# A minibinder along the edge of an Escherichia chaperone

The starting design was an 82-residue minibinder of four strands and two helices, set against a molecular chaperone from Escherichia, possibly a single domain of that protein. All structures and binding effects described here were computed, and none was measured.

Target sequence: MSLRHMILIALTCLCTGQAHAESGGQTPYPEKSRVIIRESEAEATTGNLTVTNPGYRPWLMQAWLEDENGVREGLVYPELSRLEANFSRRLLIVPSLSRWHEGREGLNWLVIRLIPSTAPDNNNKLTIPVVLRLKVFLRSRTAGAEQEKPVLSCDLRQGGMLMLHNRGRHYVTLTDMSDSRGRVVEGMPLMLAPGTQQSVGNGMTTGPYKYAYVDDRGIIESGRVMCR

Starting binder sequence: MFSIEVEDLGNNKLKFTITLDIDDDDDDDNDKAAAEIIKAIQKGMRKFFGFDGLELDKEELKKIIAELKKKGKGTLTITLKF

A model of the two together, with the target as the first chain:
């Protein structure tokens, strides 16, 4: 391990409440970390997302949809555009009809590739290509329009792993999970499709666990589950 | 060898400050440093925003690290926002 001797990882995150002046290295950003598209009978069912370039450097933006296997499908407009300094661009998102499911949430991936203009710059600020893969959740009329709290069950299996089962109609994105003593469950982050299950952790025990998940707004929320 | 510091700037902004070991000029160390820096940034994005879809170009970062070490500069920063 090449980093054995001098790794310093700052564990502290302090929200100062005061905005700091930004210099260079600013990357375009989407207005939200996921897109929720709800089925509509009256109009074409589409989503949108605004991407903003807050910096001085123009960027090239490419955007498209993929299925879970990385195969392109659906439509995004525009597929290719420039993001000029201090400008925003709205993406129109049209998922494939095959991603809509009765009784449960569907999923697509919006891929946004951001390529900075090539400017000779000798400062220490990092300007490199970035790819953002955003979840696009598709809620048919029977899948429930509003976010539901995670409905999870949890069983301890031989070998000390927890089997987590998503009993709900929506995808659940877990960012963290710990036992009652604060011991971290390995295998996070984890996304569980509706009705699916997955093993996590090593050397775990029965009892109450706390978890963190991401809601529709991209906010981290907490929950609890008893692992039997 | 490197260190990375994460600062939550509020308004859904994270600032990453990376301090590089200028005396450690091996190409293999730069490659490993680039990979670990990307992992640390991805970890920060997951922890603070619940976002696990960030990808960064390791080879481009490796080049930047090498150039900074050649010029005697040991610190770089990046700010990411949602």
């Amino acid at each position: 391990m090449s980093l054995r001797h001098m790794i310093l990882i700052a564990l502290t995150c302090l929200c100062t409440g005061q905005a700091h002046a930004e210099s260079g290295g600013q990357t375009p950003y989407p207005e939200k970390s996921r897109v929720i598209i709800r089925e509509s009978e009256a109009e074409a069912t589409t989503g949108n997302l605004t991407v903003t370039n807050p910096g001085y450097r123009p960027w090239l933006m490419q955007a498209w949809l993929e299925d879970e296997n990385g195969v392109r499908e659906g439509l995004v407009y525009p597929e290719l555009s420039r993001l000029e300094a201090n400008f925003s661009r709205r993406l129109l998102i049209v998922p494939s009809l095959s991603r809509w499911h009765e009784g449960r949430e569907g999923l697509n991936w919006l891929v946004i590739r951001l390529i900075p203009s090539t400017a000779p710059d000798n400062n220490n600020k990092l300007t490199i290509p970035v790819v953002l893969r955003l979840k696009v959740f598709l809620r048919s009329r029977t899948a429930g329009a509003e976010q539901e709290k995670p409905v999870l069950s949890c069983d301890l299996r031989q070998g000390g792993m927890l089997m987590l089962h998503n009993r709900g109609r929506h995808y659940v994105t877990l960012t963290d999970m710990s036992d009652s003593r604060g011991r971290v469950v390995e295998g996070m982050p984890l996304m569980l499709a509706p009705g699916t299950q997955q093993s996590v952790g090593n050397g775990m025990t029965t009892g109450p666990y706390k978890y963190a998940y991401v809601d529709d707004r991209g906010i981290i929320e907490s929950g609890r589950v008893m692992c039997r | 060898m490197f260190s990375i510091e994460v600062e939550d700037l509020g308004n859904n902004k994270l600032k990453f400050t990376i301090t590089l070991d200028i005396d450690d000029d091996d190409d293999d160390d730069n490659d490993k440093a680039a990979a670990e820096i990307i992992k640390a940034i991805q970890k920060g994005m997951r922890k603070f925003f619940g976002f696990d879809g960030l990808e960064l170009d390791k080879e481009e970062l490796k080049k930047i690290i090498a150039e900074l070490k050649k010029k005697g500069k040991g610190t770089l920063t990046i700010t990411l926002k949602f």

The binder's Gly53 and Glu55 made backbone hydrogen bonds with Arg133 and Val131 in a strand of the target, and its Phe51 lay against the same strand. Helix 2 and strand 4 of the binder gathered around the target's Leu126 and Ile128, in the loop leading into that strand. The binder's tail reached the target's Tyr29, Pro30 and Ser33.

Each candidate carried one or two replacements in the binder and was compared with the incumbent, the best design up to that point.

## Strand 4, strand 3 and the adjoining loop

Leu76Asn changed a strand 4 residue that rested on the target's Leu126. The result was a large predicted loss. The binder shifted, Asn76 met the target's Cys13 instead, and the binder's Thr77 lost its backbone hydrogen bond with Leu126. A polar amide was probably a poor substitute for leucine against this nonpolar side chain.

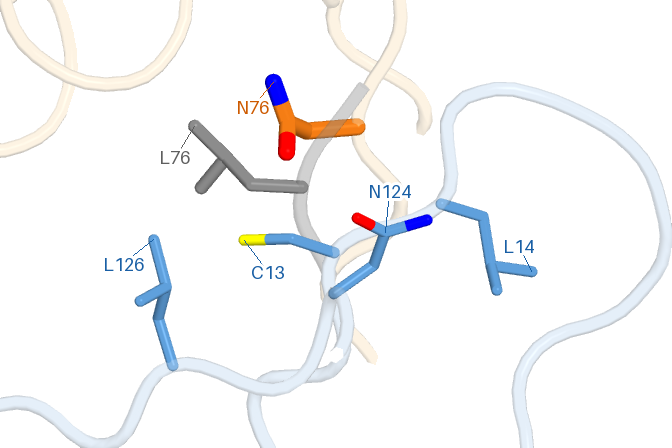
Leu76Asn is shown with the old side chain in gray, the new one in orange, and the target's Cys13, Leu14, Asn124 and Leu126 in blue. Throughout, dashed lines are the polar contacts of just the one model drawn; the text follows the consensus of the predictions, so the two can differ.

Leu54Arg altered a strand 3 residue that only grazed the target's Val130, Val131 and Leu132. This candidate ranked far worse, and no reliable placement on the target emerged. A long, charged side chain may have been hard to accommodate beside that hydrophobic stretch, or it may have unsettled the binder's own fold.

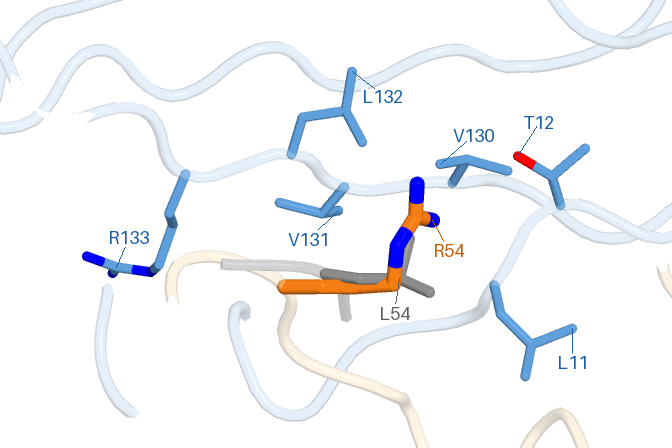
Leu54Arg is shown with the target's Val130, Val131, Leu132 and Arg133.

Phe51Pro replaced the loop residue that lay across the target's Leu132, Arg133 and Leu134. The candidate was expected to be a much weaker binder, and its position on the target was uncertain. Losing a broad nonpolar ring beside two leucines was the likely cause, perhaps compounded by proline's constraint on the backbone.

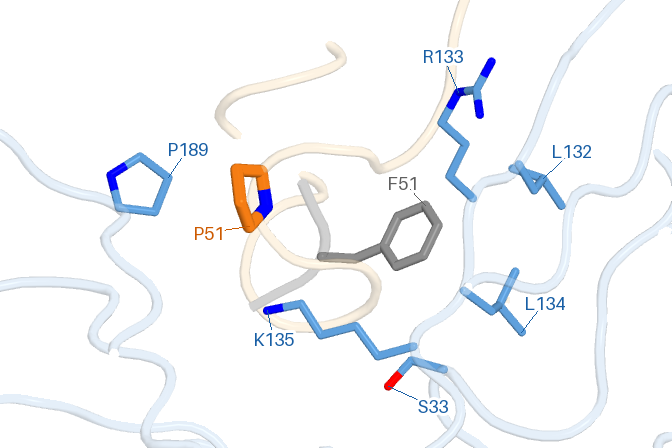
Phe51Pro, laid onto the earlier design's pose, is shown with the target's Leu132, Arg133 and Leu134.

## The chain ends, helix 2 and the loop at Asp52

Ser3Lys lengthened a strand 1 residue that brushed the target's Leu8. It was predicted to be harmless, but with no gain the incumbent stayed. Lys3 found no lasting partner, and the binder's Leu80 came away from the target's Thr27. The lysine plausibly faced solvent, where its charge would matter little.

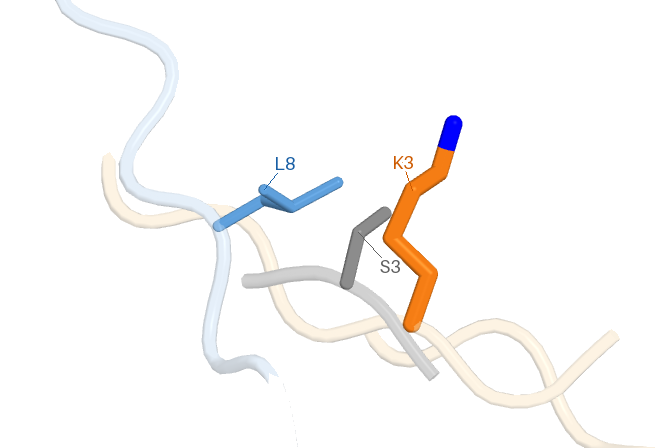
Ser3Lys is shown with the target's Leu8.

Leu61Phe and Phe82Trp were introduced together. Leu61, in helix 2, had touched the target's Leu126, while the terminal Phe82 had rested on the target's Pro30 and Ser33. The pair ranked about level with the incumbent and was not retained.

In a shifted pose, Phe61 met the target's Ile128, and Trp82 added the target's Leu132 to the old partners. However, the binder's Leu56 and Glu60 left Ile128, and its Thr77 switched backbone partners from the target's Leu126 to Ala21. The larger rings seemed to trade one set of contacts for another, though their separate effects were unknown.

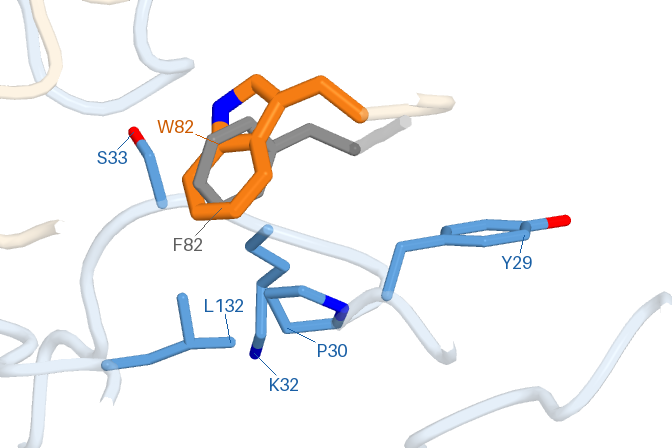
Phe82Trp is shown with the target's Pro30, Lys32, Ser33 and Leu132.

Asp52Ala shortened a loop residue in faint contact with the target's Lys135 and Pro189. The candidate was predicted to bind much more weakly. Ala52 had no steady partner, and as the binder moved, its Leu61, Thr77 and Ile78 lost their contacts with the target's Leu126. The aspartate may have offered a favorable charge near Lys135, or helped to shape its own loop.

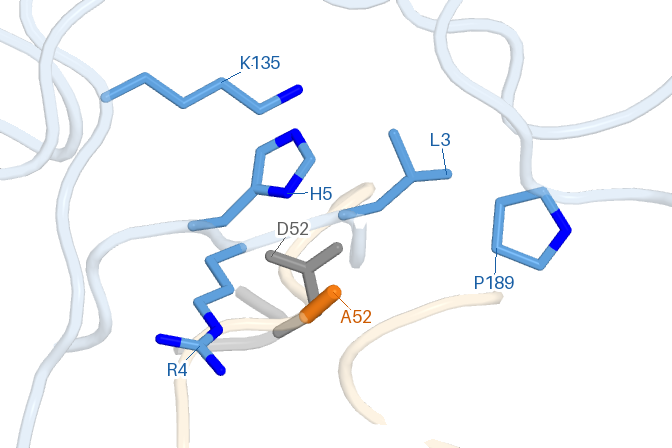
Asp52Ala is shown with the target's Lys135, Pro189 and nearby Leu3, Arg4 and His5.

Glu7Pro changed a strand 1 residue that lightly touched the target's Thr16 and His20. It ranked worse. Pro7 settled on the target's Leu11, the pose changed, and the same contacts with the target's Leu126 disappeared. Proline lacks a backbone amide hydrogen and fits poorly within most strands, so it may have distorted this one.

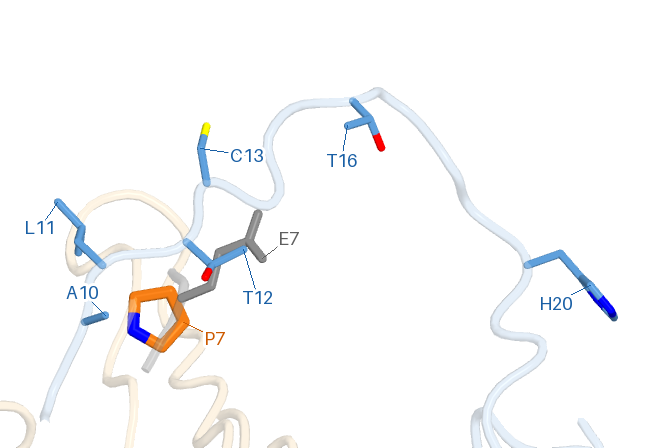
Glu7Pro is shown with the target's Leu11, Thr16 and His20.

Asp52Ile returned to the aspartate near the target's Lys135 and Pro189, this time with a bulkier, branched side chain. The replacement was predicted to be very harmful and left no dependable pose. Since both a small and a large nonpolar residue fared badly, the missing feature was probably aspartate's charge or its influence on the loop's shape.

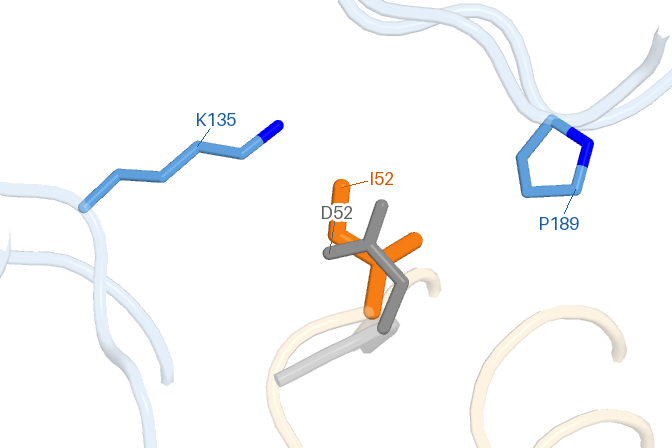
Asp52Ile is shown with the target's Lys135 and Pro189.

## Helix 2 and the target's loop around Leu126

Lys71Arg exchanged one basic residue for another at a helix 2 position with no steady target contact. This brought a predicted gain, and the candidate became the incumbent. Arg71 grazed the target's Asn122, Asn124 and Leu126. Its guanidinium group, with several hydrogen bond donors, may have suited this asparagine-rich loop.

The pose also shifted, bringing the binder's Leu68 onto Leu126 while its Leu61, Thr77 and Ile78 lost hold of that residue. Those same losses had accompanied poorer candidates, so the contacts alone did not explain the gain.

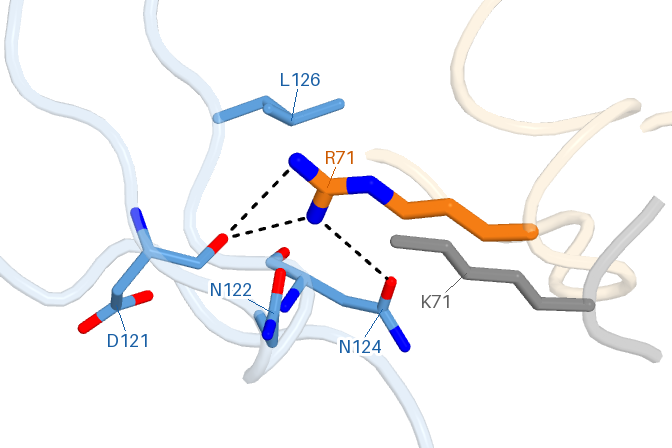
Lys71Arg is shown with the target's Asp121, Asn122, Asn124 and Leu126.

Ile64Tyr, added to the Arg71 design, replaced a helix 2 residue lying against the target's Leu126 and Ile128. The candidate was expected to be a stronger binder and took over as incumbent. Tyr64 kept both partners, reached the target's Asn123 and formed a hydrogen bond to the backbone of the target's Thr127.

With another shift, the binder's Leu61 replaced Leu68 on Leu126, and its Thr77 made backbone hydrogen bonds with the target's Asn124 and Leu126. Tyrosine probably suited the site because its ring could cover nonpolar side chains while its hydroxyl reached exposed backbone.

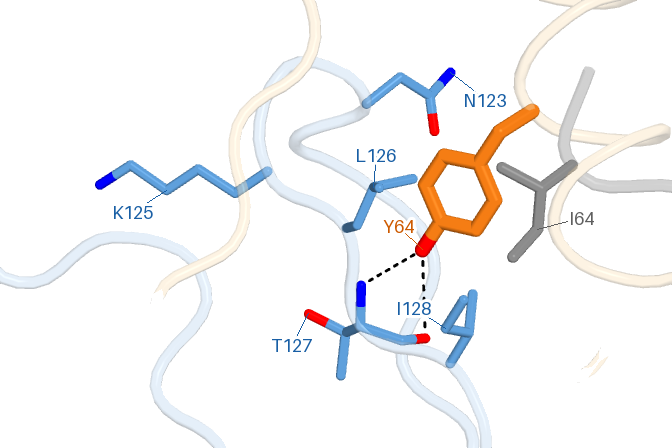
Ile64Tyr is shown with the target's Asn123, Leu126, Thr127 and Ile128.

## Across the strands, helices and loop

Glu5Gln and Lys47Leu together removed two charges. Glu5, in strand 1, had skimmed the target's Ala10, and Lys47, in helix 1, had skimmed the target's Ile220. The candidate ranked far worse. Gln5 lightly touched the target's Leu8 and Ala10, and Leu47 stayed in slight contact with Ile220.

Farther away, the binder's Tyr64 lost its hydrogen bond to the target's Thr127 and its contact with Ile128, although its Leu61, Lys73 and Thr75 gained contacts along that loop. The local changes did little to explain the loss, and neither replacement could be singled out.

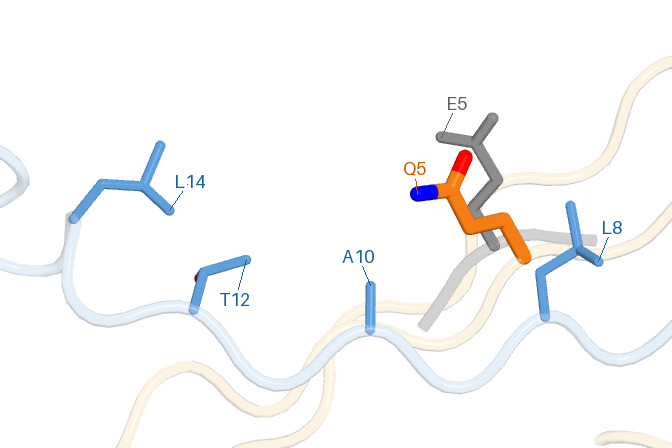
Glu5Gln is shown with the target's Leu8, Ala10, Thr12 and Leu14.

Phe51Ala and Tyr64His changed two aromatic residues at once. Phe51 had covered the target's Leu132 to Leu134, while Tyr64 had touched the target's Asn123, Leu126 and Ile128 and bonded to Thr127. A large predicted loss followed. Ala51 made no lasting contact, and His64 kept only Leu126.

New contacts elsewhere, including a salt bridge from the binder's Asp52 to the target's Lys135, did not compensate. Reduced nonpolar coverage was a plausible cause, but the share of each replacement was unresolved.

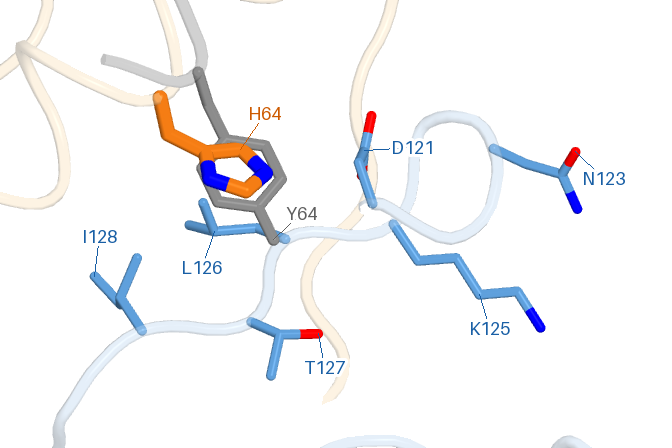
Tyr64His is shown with the target's Asn123, Leu126, Thr127 and Ile128.

Leu20Val and Lys81Arg paired a strand 2 position that had no steady target contact with a strand 4 position resting on the target's Tyr29. The candidate was predicted to bind more tightly, and both replacements passed into the new incumbent.

Val20 stayed clear of the target and Arg81 remained on Tyr29. The binder's Tyr64 gained packing against the target's Thr127, and its Phe82 against the target's Lys32. Arginine's flat, charged end can lie well on an aromatic ring, and valine favors strands, so either or both may have contributed.

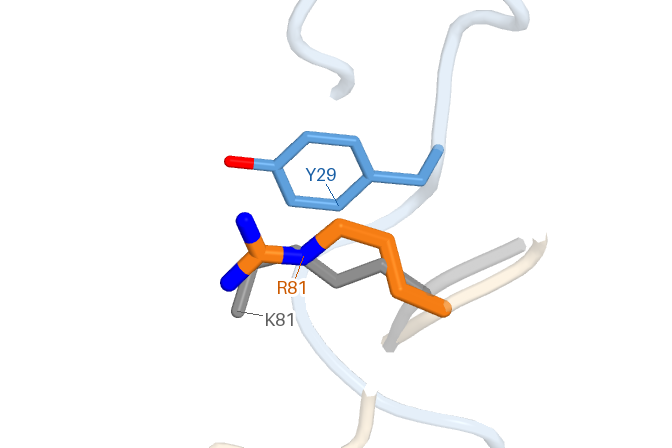
Lys81Arg is shown with the target's Tyr29.

Asp29Gln neutralized a helix 1 residue with no regular partner on the target. Predicted binding was essentially unchanged, and the incumbent stood. Gln29 likewise made no steady contact, which suggested a position of little consequence to recognition.

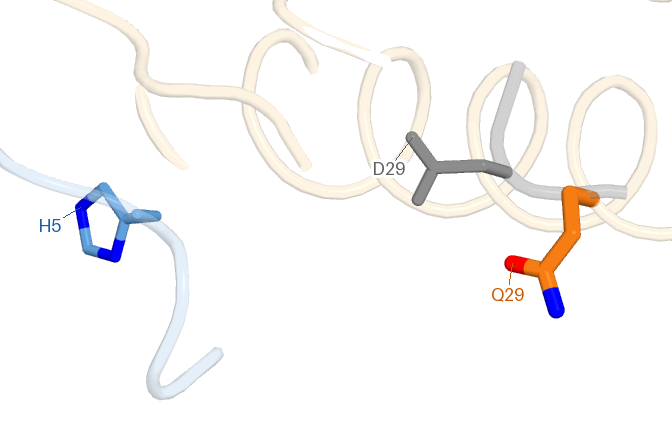
Asp29Gln is shown with the target's His5.

Phe51His put a smaller, polar ring in place of the one lying on the target's Leu132, Arg133 and Leu134. The candidate was expected to be a far weaker binder. His51 formed a hydrogen bond to the backbone of Arg133 but gave up the packing.

As the pose shifted, the binder's Phe82 moved onto the two leucines and its Arg81 bonded to the target's Tyr29. Meanwhile its Asp57 lost packing and a backbone bond with the target's Pro129, and its Leu76 left the target's Asn124. In line with the proline and alanine candidates, the site appeared to need a large hydrophobic face that a hydrogen bond could not replace.

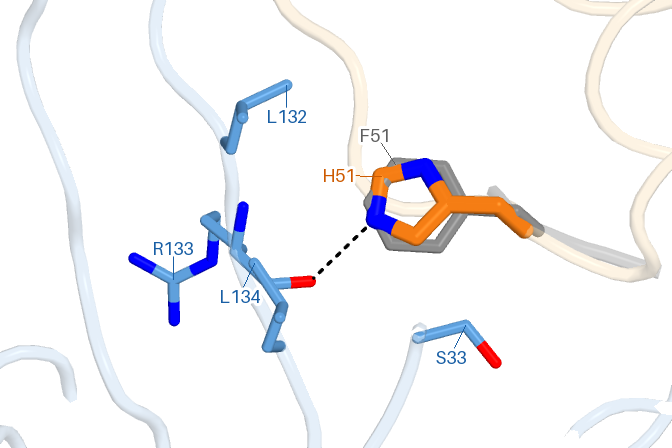
Phe51His is shown with the target's Ser33, Leu132, Arg133 and Leu134.

## The assembled interface

The best design carried Leu20Val, Ile64Tyr, Lys71Arg and Lys81Arg. It ranked far better than the starting design, and its interface was predicted with confidence.

Final binder sequence: MFSIEVEDLGNNKLKFTITVDIDDDDDDDNDKAAAEIIKAIQKGMRKFFGFDGLELDKEELKKYIAELKKRGKGTLTITLRF

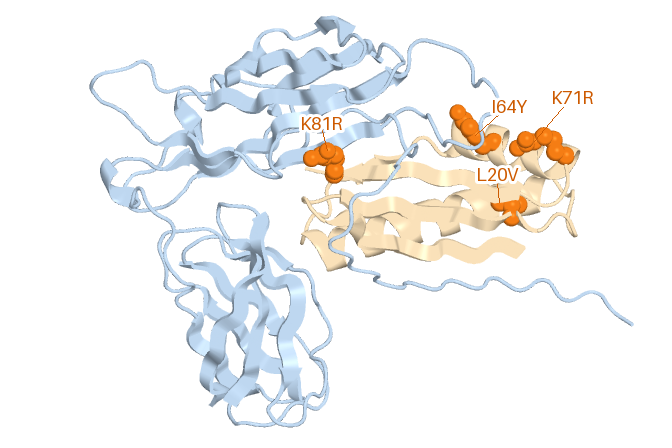
The whole final complex is shown with the target in pale blue, the binder in pale orange, and side chains that differ from the start as orange spheres.

The predictions favored a binder that followed the target's Pro129 to Arg133 with backbone hydrogen bonds, supplied by Gly53, Glu55 and Asp57, and covered the nonpolar side chains at either end. At one end, the binder's position 51 called for a large hydrophobic ring over the target's Leu132 to Leu134, with aspartate beside it at 52 and leucine at 54.

At the other end, the target's Leu126 and Ile128 were best met by the binder's nonpolar Leu56, Leu61 and Ile78, with tyrosine at 64 adding a bond to the target's backbone. Leucine was preferred to asparagine at 76, next to the backbone pairing made by Thr77. Arginine was favored at 71, where it finally hydrogen-bonded to the target's Asn124. Arginine at 81, on the target's Tyr29, was supported only in combination with Val20.

The predictions argued against proline at the binder's positions 7 and 51, histidine at 51, nonpolar residues at 52, arginine at 54, and removing the charges at 5 and 47 together. Light contact with the target did not make a position safe to change.